User: What chemical problem does this site on the ubiquitin-like protein from Momordica charantia pose for an antibody Fv?

Target: MASSIPSYETSESISIGAVIKAVQALPDMDEDFILDACDFLQNPQNGEIFMALAPKLRKRWLLRNLPRPGQMKINFQTVCGKRFGLEVLASDTVEVVKAKIEGKEGYPPEKQRLFYGGVQLEGATTLAECRVTPGSELKIILPKCGGH

Starting Fv: VH: DVQLQESGPSLVKPSQTLSLTCSVTGDSVDNHISSWIRKFPGNRLEYMGYVWPLGKPTYNPSLKSRISITRDTSKNQYYLDLNSVTTEDTATYYCANNVPAYWGQGTLVTVSA VL: DIVLTQSPATLSVTPGNSVSLSCRASQSDDDVVHWYQQKSHESPRLLIKFLNERASGIPSRFSGSGSGTDFTLSINSVETEDFGMYFCQQVYDKTITFGGGTKLEIK

Predicted structure:
């Protein structure tokens, strides 16, 4: 029933060893993500939820609840002063960012011109290459201020 | 406060390479776009090129075959190399960042035999 | 390719009067226009970015306006410290272009 970790404190409800084995048994997991999942699941409530889930749901639940590496929120401003935020990855290309803006605000990607540091960003450039950081402010230039 | 300062030769002979250094203080070259602009006699400005902190450089097409902009984060410097100069490259050269919010003092480079 | 034409080449003004400096683009470019001041023996200074947004520390007597291909830098009540060269700039894709400049001088 209860298993203990030798020389360590034990939980009567969930064994840390069992949680770690269950995480490592998940298919197609990045090694760094496995380690992050283990850290997250050290919290007994999280570990209990994870172990209570059907095995086929565990990976999906972790993907929902652990942030991706490099995930951040950045802000855009139009020349007319409209502002909005966007969830991005530092590894996203500007092309991907424009697609995310379309999904959120409806602006067609081919009509968007994004500016950071005073230069227009190229579609293939990543946000990491430009040192865009959490909370960064970018300009978005659209045809006709205030129009779509 | 961010400060930029150009250094290098004031006289270069035709066909040689013009090499300039921009020394940055008050912030890291990794936090800003690094750029070079020049001003010709007669007050015409030309944007020569730039490089993102971790990206590839973008050059003015008129200079593409002759220009190189590089960075050295450990020295907090970035560099301009302009190959095969002619007397038409005589200008005041400025380093700058962020298109641009901060400019160096400028350095006059004369290309003369 | 964008050509920026600034006019006039030289503008003489008595301190206290107001002036307007013209920058005309060869094609429309979504009003991405910046303005710079350069005094003798000094580096250029950013005045206005993105058509009408004053840079930090720029006095309110400087303002930018325009649309399409016609852009204007206005200086209300010119002061003696304002004399010098003024340049407009546009940024489109990888192309960054300056105008030929307007010299503002004392009348």
């Amino acid at each position: 029933m209860a298993s203990s970790i030798p020389s360590y404190e034990t939980s009567e409800s969930i064994s840390i060893g069992a949680v770690i084995k269950a995480v490592q048994a998940l298919p197609d997991m990045d090694e760094d993500f496995i380690l992050d999942a283990c850290d997250f699941l050290q919290n007994p409530q999280n570990g209990e939820i994870f172990m209570a889930l059907a095995p086929k749901l565990r990976k999906r639940w972790l993907l929902r609840n652990l942030p991706r590496p490099g995930q951040m929120k950045i802000n855009f401003q139009t020349v007319c002063g409209k502002r909005f935020g966007l969830e991005v990855l530092a590894s996203d290309t500007v092309e991907v960012v424009k697609a995310k803006i379309e999904g959120k605000e409806g602006y067609p990607p081919e009509k968007q011109r994004l500016f950071y540091g005073g230069v227009q960003l190229e579609g293939a450039t990543t946000l990491a290459e430009c040192r865009v950081t959490p909370g960064s402010e970018l300009k978005i230039i659209l045809p006709k201020c205030g129009g779509h | 406060d961010v400060q930029l300062q150009e250094s290098g030769p004031s006289l270069v002979k035709p066909s040689q390479t013009l090499s300039l250094t921009c020394s940055v203080t008050g912030d890291s070259v990794d936090n800003h776009i690094s750029s070079w602009i020049r001003k010709f006699p007669g007050n015409r400005l030309e944007y020569m090129g730039y490089v993102w902190p971790l990206g590839k450089p973008t050059y003015n097409p008129s200079l593409k075959s002759r220009i190189s902009i590089t960075r050295d984060t450990s020295k907090n410097q970035y560099y301009l190399d302009l190959n095969s100069v002619t007397t038409e490259d005589t200008a005041t050269y400025y380093c700058a960042n962020n298109v641009p919010a901060y400019w160096g003092q400028g350095t006059l480079v004369t290309v003369s035999a | 390719d964008i050509v920026l034409t600034q006019s006039p080449a030289t503008l003489s003004v008595t301190p206290g009067n107001s002036v307007s400096l013209s920058c005309r683009a060869s094609q429309s470019d979504d009003d991405v226009v910046h303005w710079y001041q350069q005094k003798s023996h000094e580096s250029p200074r950013l005045l206005i970015k993105f058509l009408n947004e004053r840079a930090s520390g720029i006095p309110s007597r400087f303002s930018g306006s325009g649309s399409g291909t016609d852009f204007t830098l206005s200086i209300n009540s010119v002061e003696t410290e304002d004399f010098g060269m003024y340049f407009c700039q546009q940024v489109y894709d990888k192309t960054i272009t300056f105008g030929g400049g307007t010299k503002l001088e004392i009348k």

Model: The site mixes exposed hydrophobic side chains with charges of both signs. A binder has to cover F115, V119, L121 and I141 while accommodating basic R113, R131 and K139 and acidic E122 and E129. All structures and binding effects here are computed, not measured.

Binder residues carry H: or L: for the heavy or light chain, target residues have no prefix, and numbering is sequential along each chain. Each variant is compared with the template, the best design so far.

User: H:N31 only grazes R131, and L:Y92 rests against R113. What happens with H:N31->R and L:Y92->F together?

Model: The predicted effect is neutral, so the template stays. The arginine finds no lasting partner, while the phenylalanine still lies against R113, suggesting that this contact needs no hydroxyl.

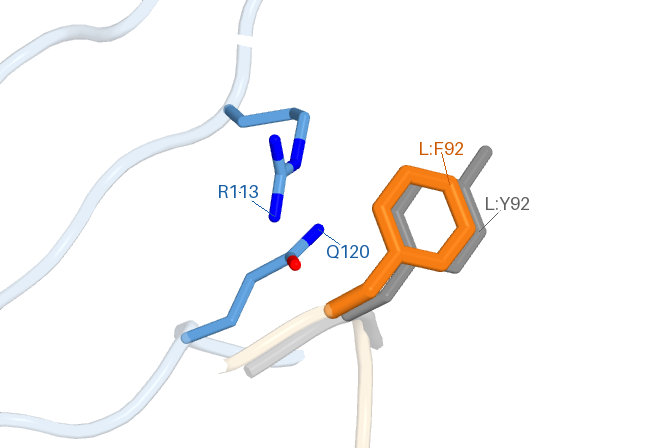
L:Y92->F near R113 and Q120, with the old side chain gray, the new one orange and target residues blue. Here and below, any dashes link polar atoms that lie close in one sampled model; a bond that most other predictions lack is treated as absent in the text.

User: L:F50 covers F115, K139 and I141. How does L:F50->M fare?

Model: It is strongly disfavored by the calculation. Of those partners, methionine keeps only K139. A flexible chain probably cannot replace a broad, flat ring over this hydrophobic patch.

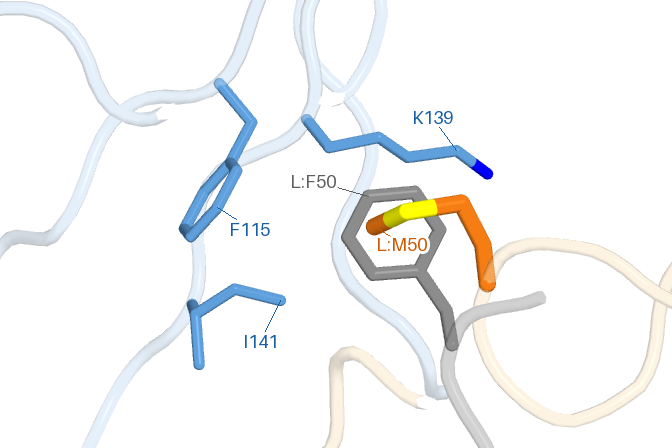
L:F50->M with F115, K139 and I141.

User: And L:F50->W, over those same residues?

Model: The calculation finds little difference, and phenylalanine stays. Tryptophan keeps the original partners and also reaches G118. An aromatic face seems to be what matters, with no evident reward for extra size.

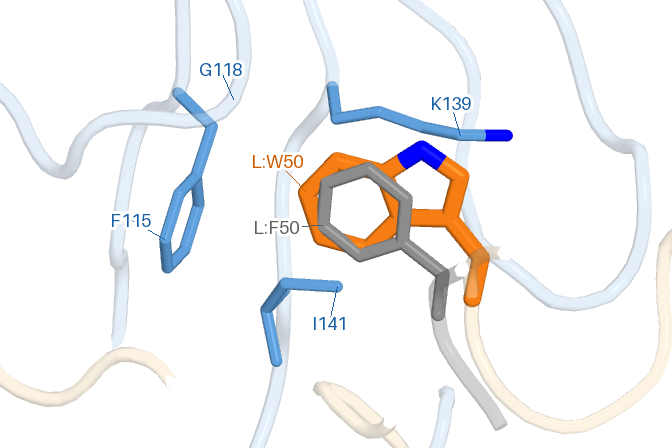
L:F50->W with F115, G118, K139 and I141.

User: What about H:N31->D, at the fringe by R131, combined with L:F50->V on the F115 patch?

Model: The predicted effect is strongly negative. No reliable binding arrangement emerges, so there are no contacts to interpret. Losing the ring is a plausible cause, given the methionine result, but the aspartate may contribute.

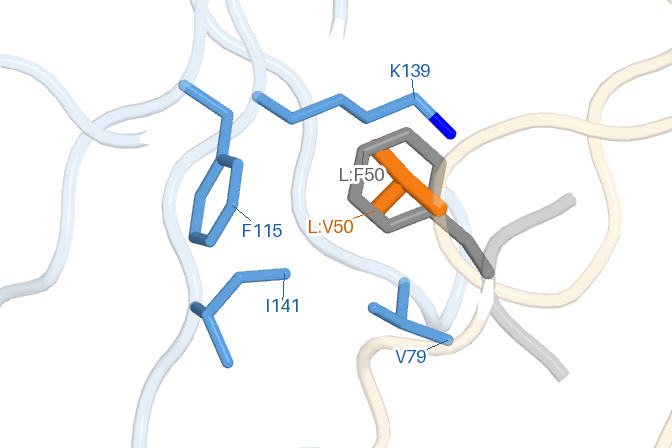
L:F50->V with V79, F115, K139 and I141.

User: L:K94 lies against E122 and forms a salt bridge with it. What does L:K94->W do?

Model: This substitution is heavily disfavored by the calculation. Tryptophan touches Q120 and E122 and hydrogen-bonds to the Q120 backbone, but the salt bridge is gone, as are backbone hydrogen bonds to E129 and R113 elsewhere. Added packing apparently cannot make up for the missing charge pair.

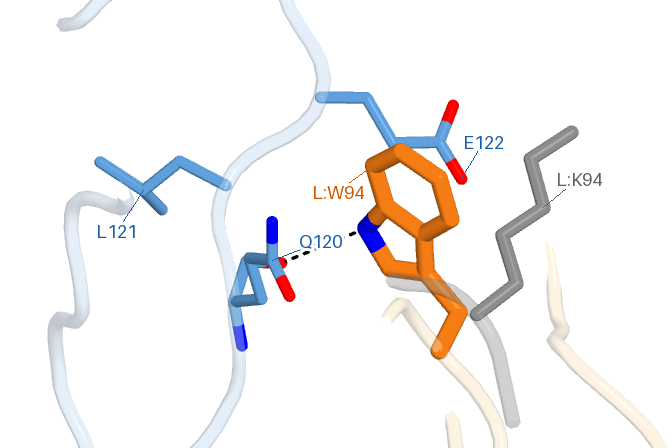
L:K94->W with Q120, L121 and E122.

User: H:W52 sits on V119, L121 and C130. Suppose H:W52->R accompanies L:F50->W at the F115 patch?

Model: Here the predicted effect is negative. L:W50 still covers F115, K139 and I141, but H:R52 makes no consistent contact. Since L:F50->W alone is neutral, the arginine is the likely cause, its charge being ill suited to a nonpolar surface.

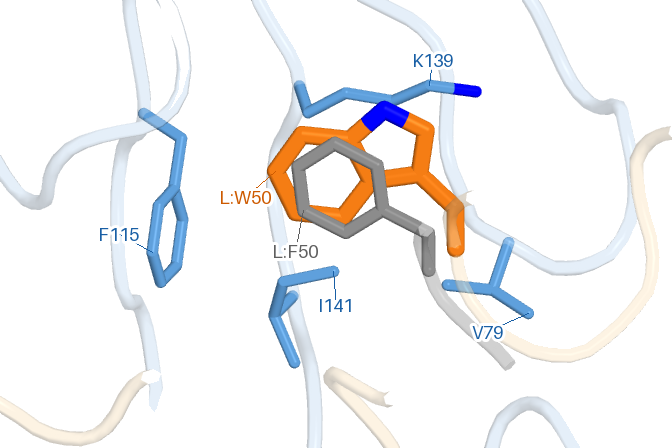
L:F50->W with V79, F115, K139 and I141.

User: L:D93 hydrogen-bonds to Q120 through its backbone. What comes of L:D93->G?

Model: It is favored by the calculation and becomes the template. Glycine keeps that bond, which needs no side chain, although L:F50 slips off I141. The contacts do not explain the gain; glycine may ease the loop's conformation or remove an unhelpful charge near E122.

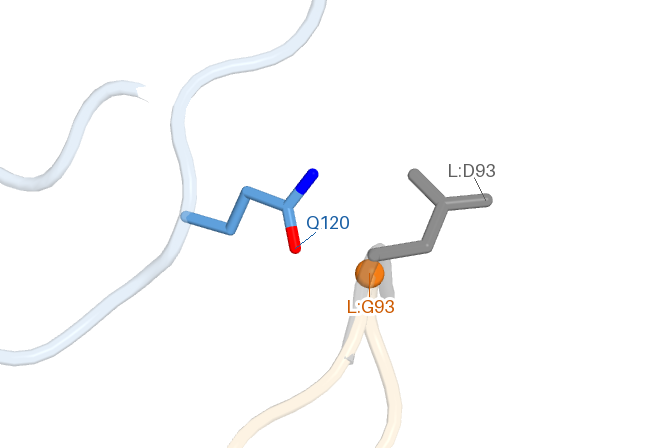
L:D93->G with Q120.

User: H:G55 only brushes E129, while L:K94 pairs with E122. How about H:G55->Y with L:K94->Y?

Model: The pair is strongly disfavored by the calculation, and no dependable complex is modelled. This fits the earlier cost of trading that lysine for an aromatic residue, though replacing a loop glycine with a bulky ring could also hurt.

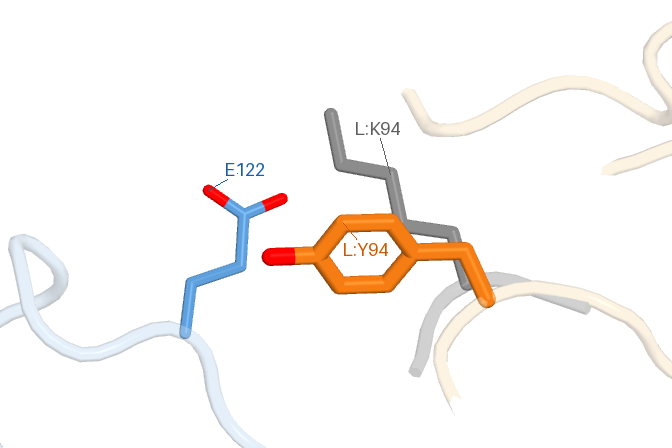
L:K94->Y with E122.

User: L:L51 has no stable target contact, and L:I96 scarcely reaches V119. What follows from L:L51->M and L:I96->P?

Model: A large negative effect is predicted. Methionine skims V79 and G146, and proline has no regular partner. Elsewhere, L:V32 leaves F115, L:V91 loses its hydrogen bond to R113, and L:K94 no longer packs against E122. Proline may distort the light chain's third loop, but the two substitutions cannot be separated.

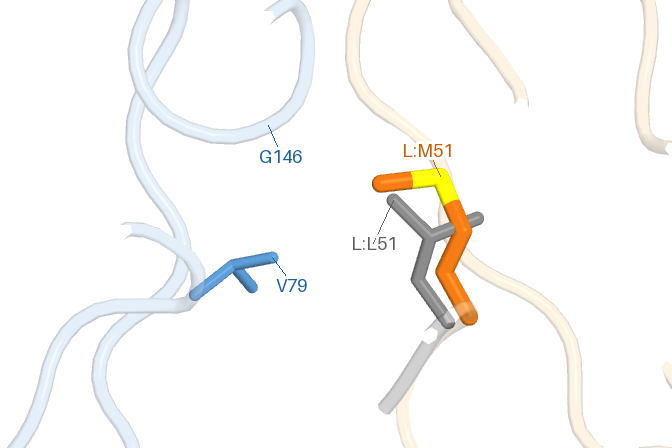
L:L51->M with V79 and G146.

User: H:L54 rests on E129 and R131, with a backbone-to-backbone hydrogen bond to E129. What is the effect of H:L54->D?

Model: The predicted effect is negative. Aspartate loses those contacts and puts its charge close to E129, while neighboring H:P53 comes away from C130. Repulsion between the carboxylates probably outweighs any attraction to R131.

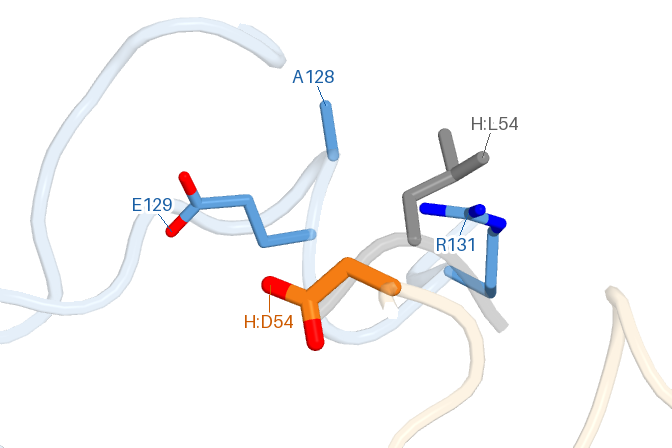
H:L54->D with A128, E129 and R131.

User: H:Y50 leans on V119, and H:G55 is at the edge of E129. What about H:Y50->E plus H:G55->S?

Model: Together they are sharply disfavored by the calculation, which cannot place the Fv with confidence. A carboxylate is chemically a poor cover for valine, but the loop may also need its glycine, so the cause stays open.

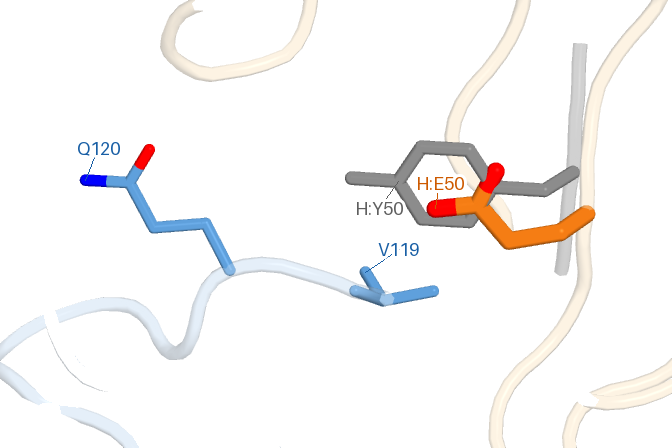
H:Y50->E with V119 and Q120.

User: H:P53 nestles against C130 and R131. How does H:P53->K turn out?

Model: It is disfavored by the calculation. Lysine still touches R131, bringing like charges together, but gives up C130. H:L54 also loses its backbone bond to E129. Both repulsion and the loss of proline's rigidity could be responsible.

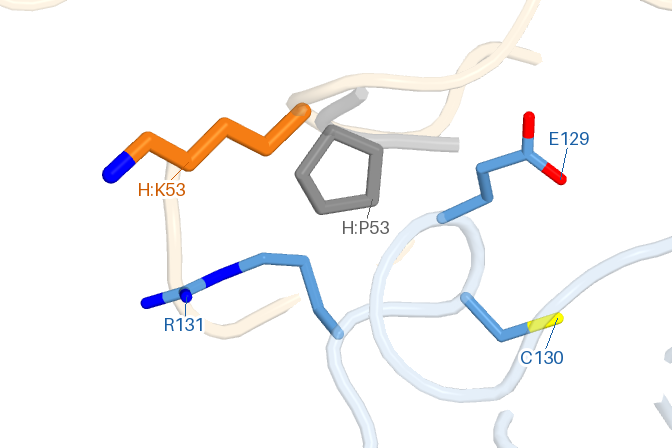
H:P53->K with E129, C130 and R131.

User: In the current template H:W52 contacts Y116, V119, L121 and C130, while L:T95 has no steady partner. What happens with H:W52->L and L:T95->R?

Model: The predicted effect is positive, and both substitutions enter the template. Leucine packs against E129 and C130, while arginine stays without a partner. H:L54 trades R131 for A128, H:K56 hydrogen-bonds to T125, and L:F50 regains I141. A smaller hydrophobic residue may let the heavy-chain loop settle differently, but neither substitution can be credited alone.

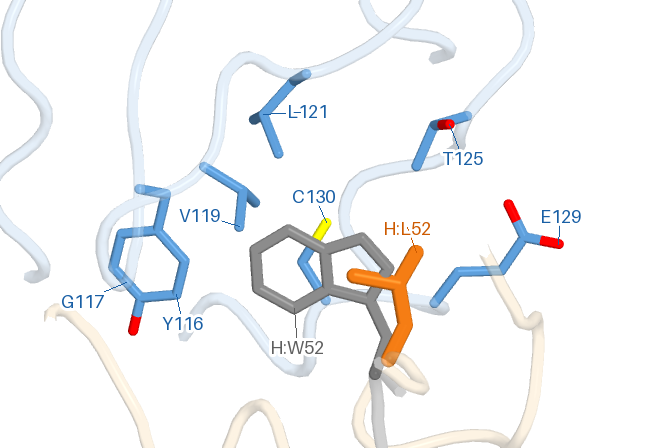
H:W52->L with Y116, V119, L121, E129 and C130.

User: H:I33 touches G117 and V119, and H:A101 makes no lasting contact. What about H:I33->V with H:A101->D?

Model: This variant is favored by the calculation, so both are kept. Valine retains G117 and V119 and adds Y116, while aspartate remains out of steady contact. The backbones of H:D30 and H:N31 gain hydrogen bonds to R131 and Y116 respectively, and H:L52 reaches L121, although a few contacts are lost elsewhere. The shorter side chain may allow a closer approach, or the aspartate may act indirectly.

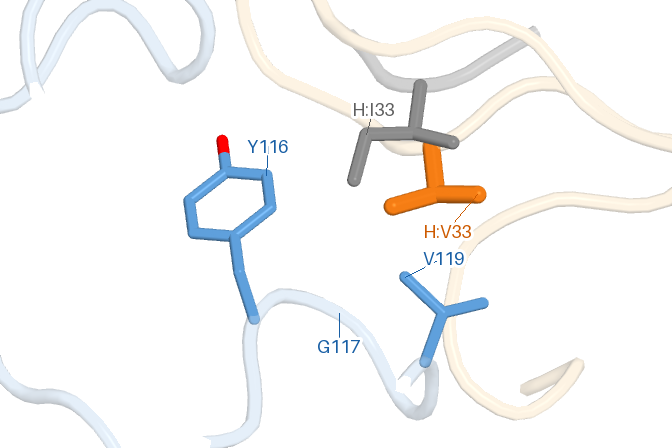
H:I33->V with Y116, G117 and V119.

User: Which design is best overall, and what does this target want from a binder?

Model: The best carries H:I33->V, H:W52->L, H:A101->D, L:D93->G and L:T95->R. It is strongly favored by the calculation over the start, with a confidently modelled interface.

Final Fv: VH: DVQLQESGPSLVKPSQTLSLTCSVTGDSVDNHVSSWIRKFPGNRLEYMGYVLPLGKPTYNPSLKSRISITRDTSKNQYYLDLNSVTTEDTATYYCANNVPDYWGQGTLVTVSA VL: DIVLTQSPATLSVTPGNSVSLSCRASQSDDDVVHWYQQKSHESPRLLIKFLNERASGIPSRFSGSGSGTDFTLSINSVETEDFGMYFCQQVYGKRITFGGGTKLEIK

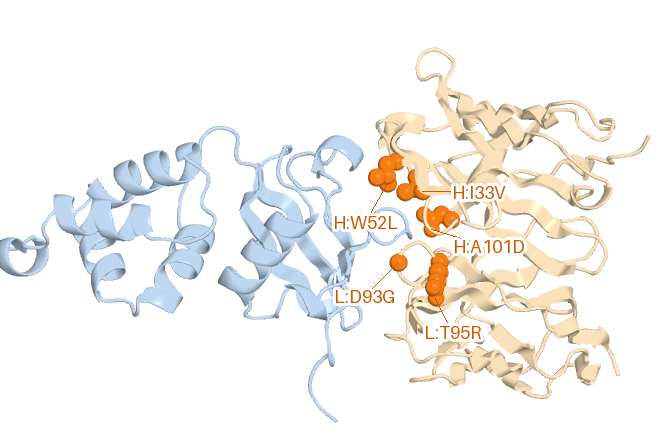
The whole final complex, with the target pale blue, the binder pale orange and side chains that differ from the start as orange spheres.

The predictions favor an aromatic ring at L:50 over F115 and K139, lysine at L:94 opposite E122, and glycine over aspartate at L:93, where the backbone binds Q120. On the heavy chain they favor uncharged, largely nonpolar residues across Y116, V119, L121 and the A128 to R131 stretch: H:V33, H:Y50, H:L52, H:P53 and H:L54. The evidence for the first three comes only from paired substitutions.

Further salt bridges complete the modelled interface, though no variant tests them: L:D29 and L:D30 with R113, L:E53 with K139, H:D30 with R131, and H:K56 with E122 and E129.

The predictions argue against nonaromatic residues at L:50, aromatic ones at L:94, charge on the hydrophobic surface under H:52, and like charges facing E129 or R131.